Designing a minibinder for an Entamoeba macro domain protein

An arginine on a glycine-rich loop is the most distinctive residue of this site, flanked by tyrosines and a second arginine. The target is a putative MACRO domain-containing protein from Entamoeba.

Target sequence: MSKTPQDNEKKRSHTTKQNVQIDELSTWDVKGKNQQVITGYKKNEEMNKKIIVVTGDITKIQADVVVNAANSYLRGGAGVDGAIHSAAGYELYDYLRSHYKHCDTGDFKPSPGFKMPCKEILHGVGPIGENAIQLQRVYVRCLEYVRLKEYKSIAFPCISTGIFGYSNEKACPVVLEVVRDWLEVNPLWDGKIIFCCYNLTDLNIYSKFLPYYFPTTEFEDNESKNISDEVVKEKIKSNNKDLEQVKISCDQDIDKSLRQRININKKMFYYLDIKDYDLTVKEQELAIEEHSTLFKEKYVEERKDIEGLYQAKELI

The starting binder, a helical protein of 68 residues: MSKEERERKYYEQLLKSGVDFSLMELLLKKEFPGIDPEKAEELYDEFFRRNPDPENAEEELREFVKSL

Predicted structure:
């Protein structure tokens, strides 16, 4: 499929177009088709259309946002960080050196894409070592920024899996869990999340875990099917008894789903530094939205200050 | 050397050797917990002035931090 440049070039000349367009990439609902895995995650076809996994050069992806695997000094480094600096050019290096002194672990600093095709680069600082909370925080903050800016695509490298020492095998399920969680509570966001793996080893790791977090089939093993049949039979018996027992069973099912949503929202609260005030689900969603507006304004304000400085330099 | 000239030499060294400032972050935080970013920048400048060998940069960086 990726070996067939003729299919990709019917609308392009024979010139070497180096950038990868998002609509040329297969989404997970297609790429993961017919993979069966025992999982507790519910199939969600619309969500699977938002997931892309590829191997390749992240600097060539024509996404609205590309995430960099940065250090807290924002000085550049080897690997993805070096490739991004090389592709974006000196202006990126100068921008980061002029605009920021530091970025805390679990956070990010935005920049323009400069010579890269993306609109913005989010310089995300993952943990040193295998700190799942700080790794998930980077992803949530980057995704929230994308949602609030109304971007339609974001490409992630593997974060913290190089010299920072997070085993790729351990990091991948941590990443996919929080991306799934974020999508569960942001169903109206209609963009694409691209996992751009540097090599085939990482691609194989992602391909192994993706069917667990983003199943493409409704799995029916004999044990799960038998359990479902017994639950259905029990609900039929409850319906024949009286309305109060049916209501209690339905309330327990609703309470379980609501409790899961509350727990996911509390997780998002924690990663976005939103205080938990024993809020209802609706109040939680309003609090996240209000605080996310302040979050967006924070990062827009940082860029306004810097853009003004650049205009002053150019007038001199 | 001006600050601009130093930063361009940093950029050229970054592209040429791929000097991994992430390792420097590890080492500096181990030796100087809570290090001020301005102090870290001074130490980066000092290490760069030693013109580290790209093929031995990790060892030279470890020795540099140890010598502080």
């Amino acid at each position: 499929m990726s070996k067939t440049p003729q299919d990709n070039e019917k609308k392009r000349s024979h010139t070497t177009k180096q950038n990868v367009q998002i609509d040329e990439l297969s989404t997970w609902d297609v790429k993961g088709k017919n993979q069966q895995v025992i999982t507790g995650y519910k199939k969600n076809e619309e969500m699977n259309k938002k997931i892309i996994v590829v191997t390749g050069d992240i600097t060539k992806i024509q996404a609205d946002v590309v995430v960099n695997a940065a250090n807290s000094y924002l000085r550049g480094g080897a690997g993805v960080d070096g490739a991004i600096h090389s592709a974006a050019g000196y202006e990126l290096y100068d921008y980061l050196r002029s605009h920021y002194k530091h970025c805390d672990t679990g956070d990010f600093k935005p920049s323009p894409g400069f010579k890269m095709p993306c609109k913005e680069i989010l310089h995300g600082v993952g943990p040193i070592g295998e700190n799942a909370i700080q790794l998930q925080r980077v992803y949530v903050r980057c995704l929230e920024y994308v949602r609030l800016k109304e971007y339609k695509s974001i490409a992630f490298p593997c974060i913290s899996t190089g010299i920072f020492g997070y085993s790729n095998e351990k990091a991948c399920p941590v990443v996919l869990e929080v991306v799934r969680d974020w999508l569960e509570v942001n169903p109206l966001w209609d963009g694409k999340i691209i996992f751009c793996c540097y090599n085939l080893t990482d691609l194989n790791i992602y391909s192994k875990f993706l069917p667990y977090y983003f199943p493409t089939t409704e799995f029916e093993d004999n044990e799960s099917k038998n359990i479902s049949d017994e639950v259905v039979k029990e609900k039929i018996k409850s319906n024949n008894k009286d309305l109060e027992q049916v209501k209690i069973s339905c309330d327990q099912d609703i309470d379980k789903s609501l409790r899961q949503r509350i727990n996911i929202n509390k997780k998002m609260f924690y990663y976005l530094d939103i205080k938990d005030y024993d809020l209802t689900v609706k109040e939680q969603e309003l609090a996240i939205e209000e605080h996310s507006t302040l979050f967006k304004e924070k990062y827009v304000e940082e860029r306004k200050d810097i853009e003004g400085l650049y205009q002053a330099k150019e007038l001199i | 050397m001006s600050k601009e000239e130093r930063e361009r030499k940093y950029y050229e060294q970054l592209l040429k050797s791929g000097v991994d400032f992430s390792l420097m972050e590890l080492l500096l935080k181990k030796e100087f917990p809570g290090i001020d970013p301005e102090k870290a920048e001074e130490l980066y400048d000092e290490f760069f002035r030693r013109n580290p060998d790209p093929e031995n940069a990790e060892e030279e960086l470890r020795e540099f931090v140890k010598s502080l």

All structures and binding changes described here come from computation, and none has been checked by experiment.

That arginine is target Arg75, which forms salt bridges with Glu41 and Asp45 on the binder's third helix. The first helix lies along target His85, Tyr90 and Tyr93, while the second reaches target Ser72, Ile128 and Ile163. All replacements are in the binder.

The first design combines Leu14Phe, Leu23Ile and Ala40Met, one per helix. Leu14 rests against target Gly76, Gly77 and His85, Leu23 against Ile163, and Ala40 against Tyr73. The set underperforms the start in silico. The latter two positions keep their partners, but Phe14 loses His85 and binder Leu15 leaves target Ser86, so a rigid ring may fit poorly here.

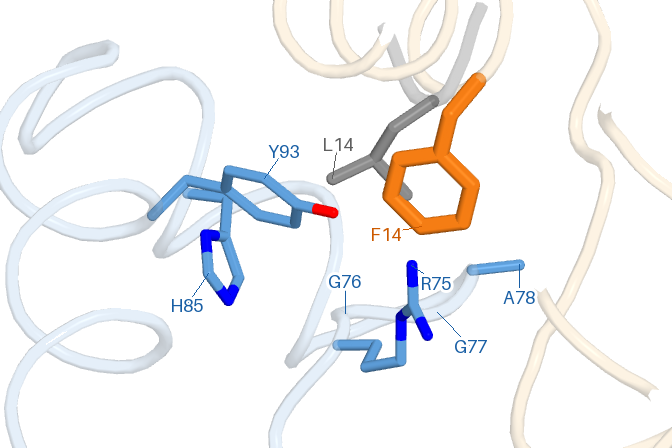
Leu14Phe near target Gly76, Gly77 and His85, with the old side chain gray, the new one orange and target residues blue. Dashes in these pictures mark polar contacts in a single prediction; the discussion ignores those that don't recur across predictions.

Again from the start, Glu7Asp shortens a first-helix residue that hydrogen-bonds to target Tyr93 and pairs with Arg97. This is predicted to impair binding. Asp7 keeps the salt bridge but loses Tyr93 and sits near the like charge of target Asp94, suggesting that reach matters as well as charge.

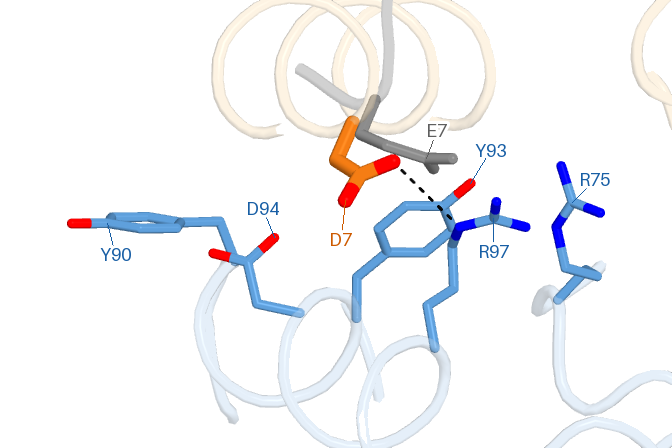
Glu7Asp with target Tyr93, Asp94 and Arg97.

Glu38Asp shortens a third-helix acid that only grazes target Lys101. The design outperforms the start in silico and becomes the best design so far. Asp38 is just as marginal to the interface, so the contacts do not explain the gain.

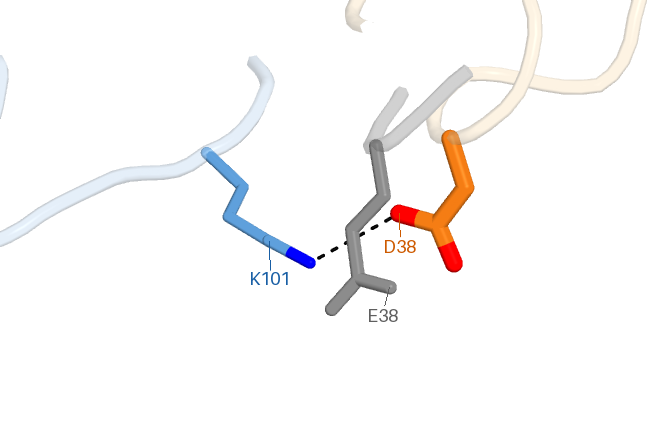
Glu38Asp beside target Lys101.

On top of Asp38 come Leu14Met, Lys29Arg and Tyr44Phe. Leu14 sits on the target's glycine loop and His85, second-helix Lys29 now only brushes target Ser72, Thr105 and Ile128, and third-helix Tyr44 leans on Tyr73 and Arg75. Together they are predicted to improve binding, and all are carried forward. Met14 keeps the same partners, Arg29 hydrogen-bonds to Ser72 and meets Ile128, and Phe44 skims Arg75. Binder Glu7 and Tyr10 also gain bonds to Arg75, which may explain the benefit.

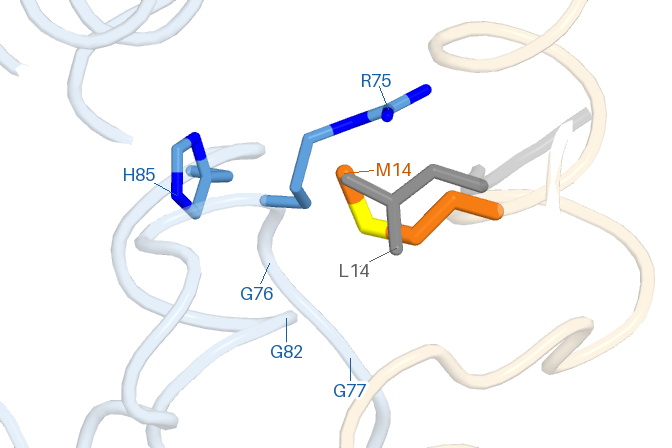
Leu14Met against target Gly76, Gly77 and His85.

The next design carries Glu7Lys, Glu25His and Glu41Gln. Glu7 and Glu41 each pair with target Arg75 and Arg97, while second-helix Glu25 hydrogen-bonds to the side chain and backbone of target Ser72. In silico it falls far below the best design so far. No reliable bound arrangement emerges, plausibly because the target's arginines lose acidic partners and face a lysine.

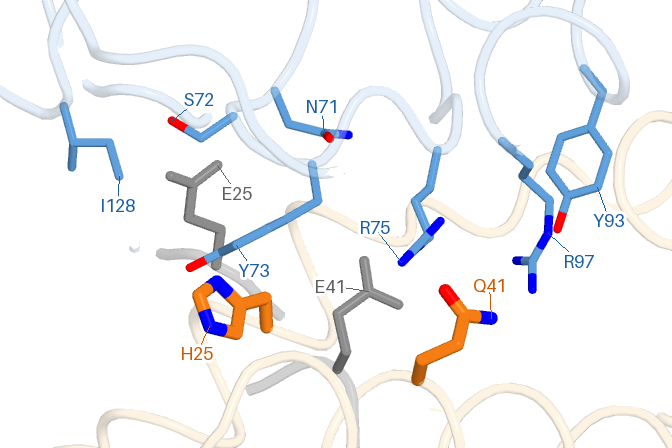
Glu25His and Glu41Gln with target Ser72, Tyr73, Arg75 and Arg97.

Tyr10Met, Phe21Gly and Glu41Leu all border target Arg75: Tyr10 hydrogen-bonds to its backbone, Phe21 lies against it and Tyr73, and Glu41 balances its charge. Predicted binding is impaired. Met10 hardly reaches the target, Gly21 makes a backbone hydrogen bond to target Gly76, and Leu41 contacts Tyr73 and Arg75 without salt bridges. These contacts probably cannot repay the lost rings and charge.

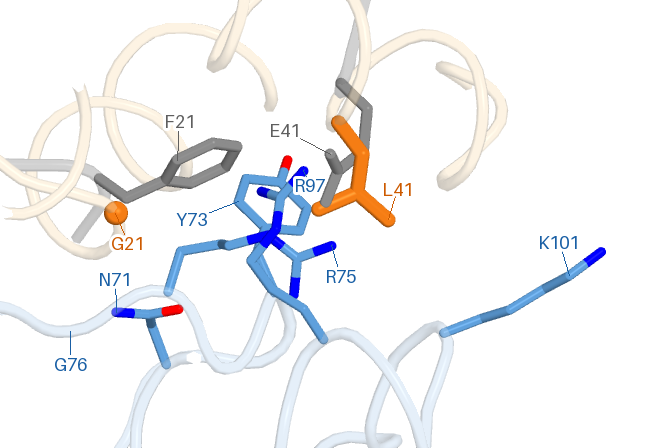
Glu41Leu and Phe21Gly around target Tyr73, Arg75 and Gly76.

Phe44Tyr restores the original hydroxyl to a ring in light contact with target Arg75. The reversal underperforms in silico. Tyr44 regains packing against Tyr73 and Arg75, yet binder Glu7 loses its salt bridge to Arg75. Phenylalanine may leave the arginine better placed for that pairing.

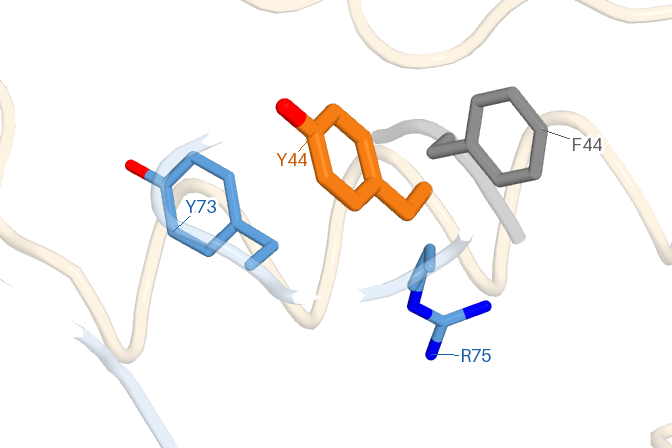
Phe44Tyr next to target Tyr73 and Arg75.

Asp45Pro replaces a third-helix salt-bridge partner of target Arg75. It is predicted to impair binding severely. Pro45 makes no lasting target contact, and binder Tyr10 loses its bond to the Arg75 backbone. Besides removing the charge, proline probably disturbs the helix, since it lacks a backbone amide hydrogen.

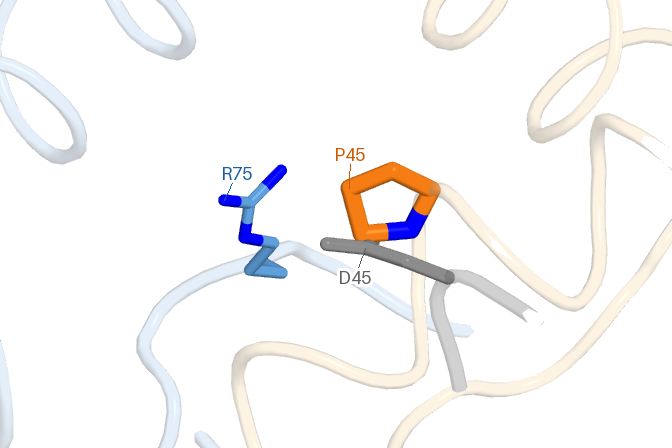
Asp45Pro near target Arg75.

Another design joins Leu15His, Leu26Ile and Arg29Trp. Leu15 covers target His85 and Ser86, Leu26 grazes Ile128 and Ile163, and Arg29 bonds to Ser72. It underperforms by a wide margin in silico. Ile26 gains hydrophobic packing, including with target Phe164, but His15 makes only faint contact and Trp29 has no stable partner. Those losses likely outweigh the gain, though their shares are unknown.

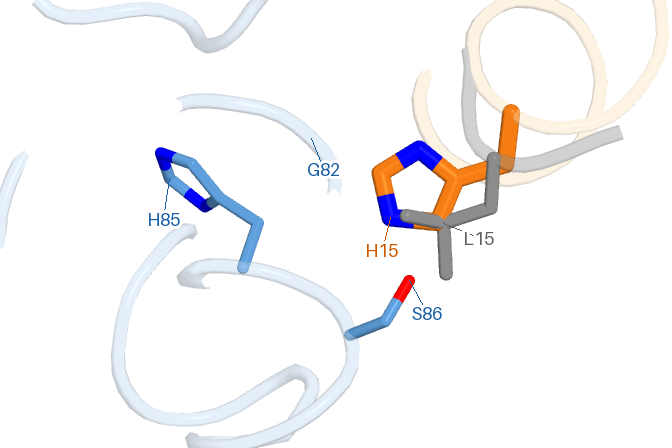
Leu15His with target Gly82, His85 and Ser86.

Asp20Gln, Phe21Pro and Pro37Ala alter a loop residue touching target Gly77, the neighbouring ring on Tyr73 and Arg75, and a third-helix contact with target His102. A large impairment of binding is predicted. The binder cannot be placed with confidence, so losing the Phe21 ring and changing backbone flexibility are only possible causes.

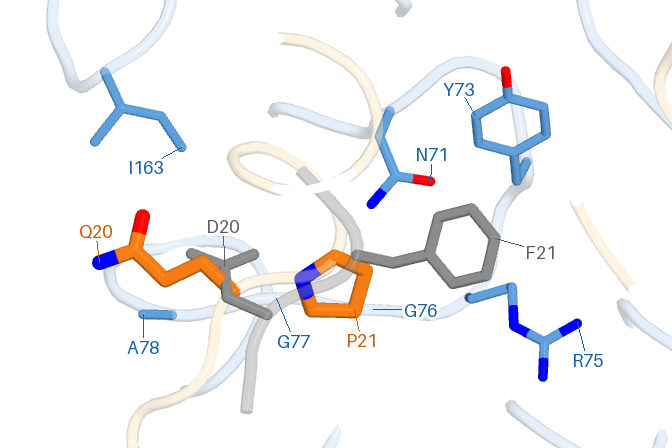
Phe21Pro and Asp20Gln by target Tyr73, Arg75 and Gly77.

Glu7Arg reverses the charge of a residue that bridges target Arg75 and Arg97 and bonds to Tyr93. In silico, this design underperforms. Arg7 finds a salt bridge with target Asp94 and hydrogen bonds to Ser98 and the Arg97 backbone. It also sits near Arg97's positive charge and abandons the old bridges, apparently a poor trade.

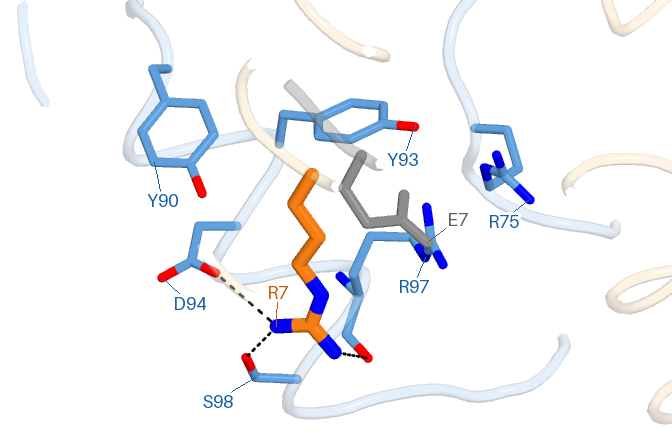
Glu7Arg among target Arg75, Asp94, Arg97 and Ser98.

Met24Phe and Phe48Leu change second- and third-helix residues with no consistent target contact. The pair is predicted to improve binding and joins the best design so far. Phe24 stays off the target and Leu48 just reaches Arg75, while binder Tyr10 gains a bond to the target Gly76 backbone and binder Pro37 meets Tyr73. The effect may be indirect, through how the helices settle together.

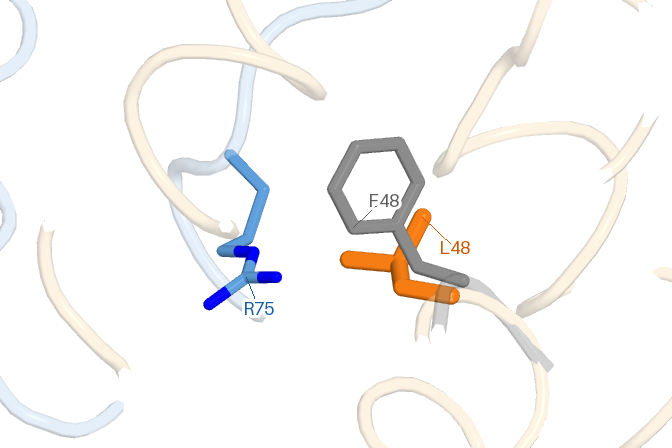
Phe48Leu near target Arg75, with the old binder laid onto the new pose.

From there, Glu7Asp, Tyr11Trp and Glu41Val are tried together. Both acids pair with target Arg75 and Arg97, and first-helix Tyr11 hydrogen-bonds to the backbones of target His85 and Tyr90. The combination underperforms heavily in silico. Asp7 holds only Arg97, Val41 scarcely meets Arg75, and Trp11 lies on target Gly89, Tyr90 and Tyr93 without the hydrogen bonds. The polar losses probably add up.

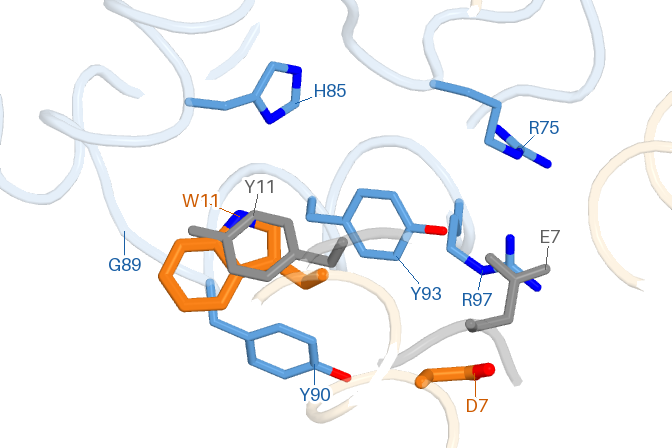
Tyr11Trp and Glu7Asp with target Arg75, His85, Tyr90 and Arg97.

A related design makes Glu7Asp and Tyr11Trp at those same arginine and backbone contacts, leaving Glu41 in place. It is predicted to impair binding, though less than the triple replacement. Asp7 again lacks the Arg75 bridge and Trp11 the backbone bonds. The comparison suggests that Glu41Val carried a cost of its own.

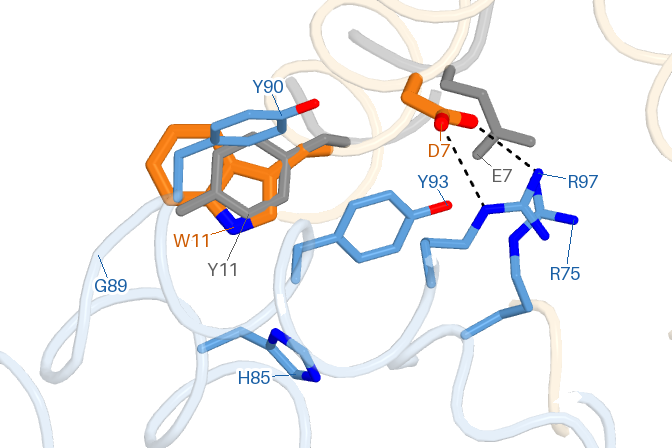
Tyr11Trp and Glu7Asp near target Gly89, Tyr90, Tyr93 and Arg97.

Glu7Asp is then tested alone on the best design so far, where Glu7 engages both target arginines and Tyr93. It underperforms in silico. Asp7 merely rests against Tyr93, with no salt bridge, which again points to a side chain that is too short.

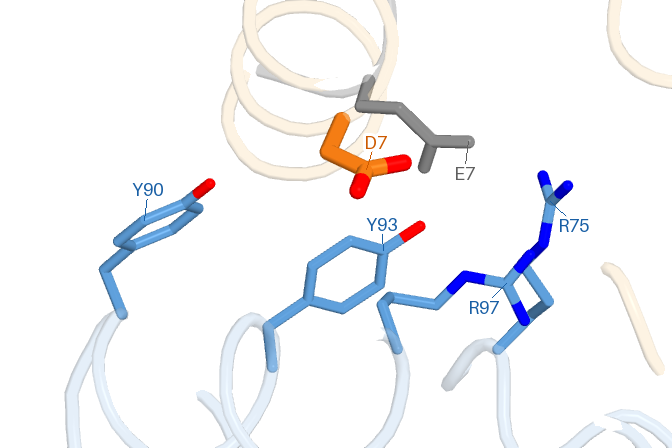
Glu7Asp with target Arg75, Tyr93 and Arg97.

Tyr11Trp with Glu41Val keeps Glu7 while replacing the tyrosine bonded to the target backbone and the third-helix acid between the arginines. The prediction is impaired binding, less severe than with Asp7 included. Trp11 packs without hydrogen bonding, and Val41 only brushes target Tyr73 and Arg75. Nonpolar contact seems a weak substitute here, although Trp11 is never tested alone.

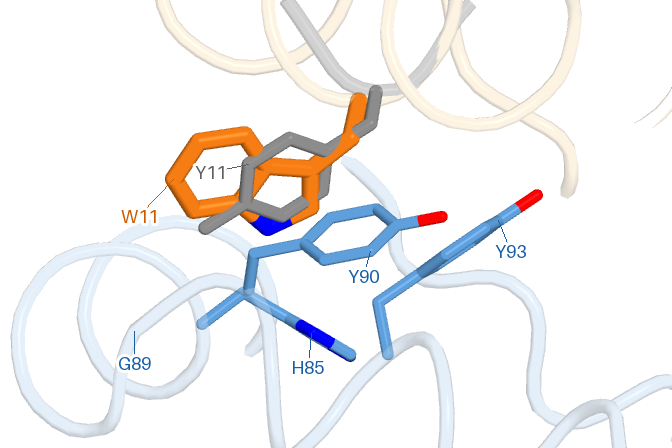
Tyr11Trp beside target His85, Gly89, Tyr90 and Tyr93.

Arg29Lys restores lysine where arginine hydrogen-bonds to target Ser72 and lies against Ile128. Predicted binding is essentially unchanged, and Arg29 stays. Lys29 keeps the Ser72 bond without the Ile128 packing, so that packing appears dispensable.

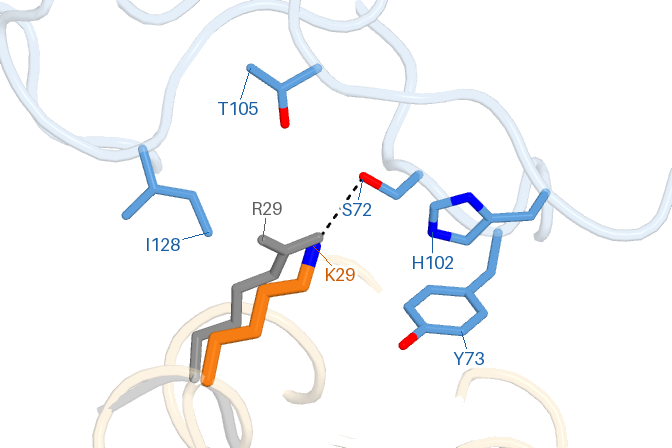
Arg29Lys near target Ser72 and Ile128.

The best design overall carries Leu14Met, Met24Phe, Lys29Arg, Glu38Asp, Tyr44Phe and Phe48Leu. It far outperforms the start in silico, and its interface is modelled with confidence.

Final sequence: MSKEERERKYYEQMLKSGVDFSLFELLLRKEFPGIDPDKAEELFDEFLRRNPDPENAEEELREFVKSL

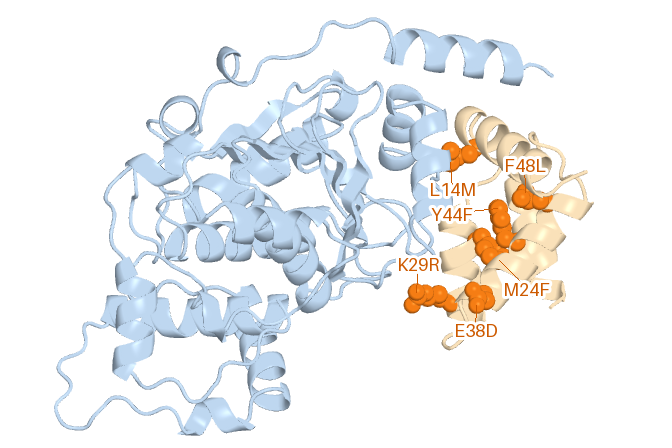
The final complex, with the target pale blue, the binder pale orange and side chains that differ from the start as orange spheres.

The predictions favor a binder that surrounds target Arg75 and Arg97 with acids: glutamate at 7, where aspartate and arginine both do worse, glutamate at 41 and aspartate at 45. Around them, the favored binder has Tyr10 and Tyr11 hydrogen-bonding to the target backbone, a ring at 21, and phenylalanine rather than tyrosine at 44. It also places the nonpolar Met14 and Leu15 by target His85, and offers target Ser72 both Glu25 and either arginine or lysine at 29. Asp38 and the Phe24 and Leu48 pair are favored despite little direct contact.

Many of these preferences rest on grouped replacements, and those at 7, 29, 38, 44 and 45 are the ones tested singly. The predictions argue against removing or reversing the charges facing the arginines, putting proline at 45, and trading hydrogen bonds or salt bridges for hydrophobic bulk.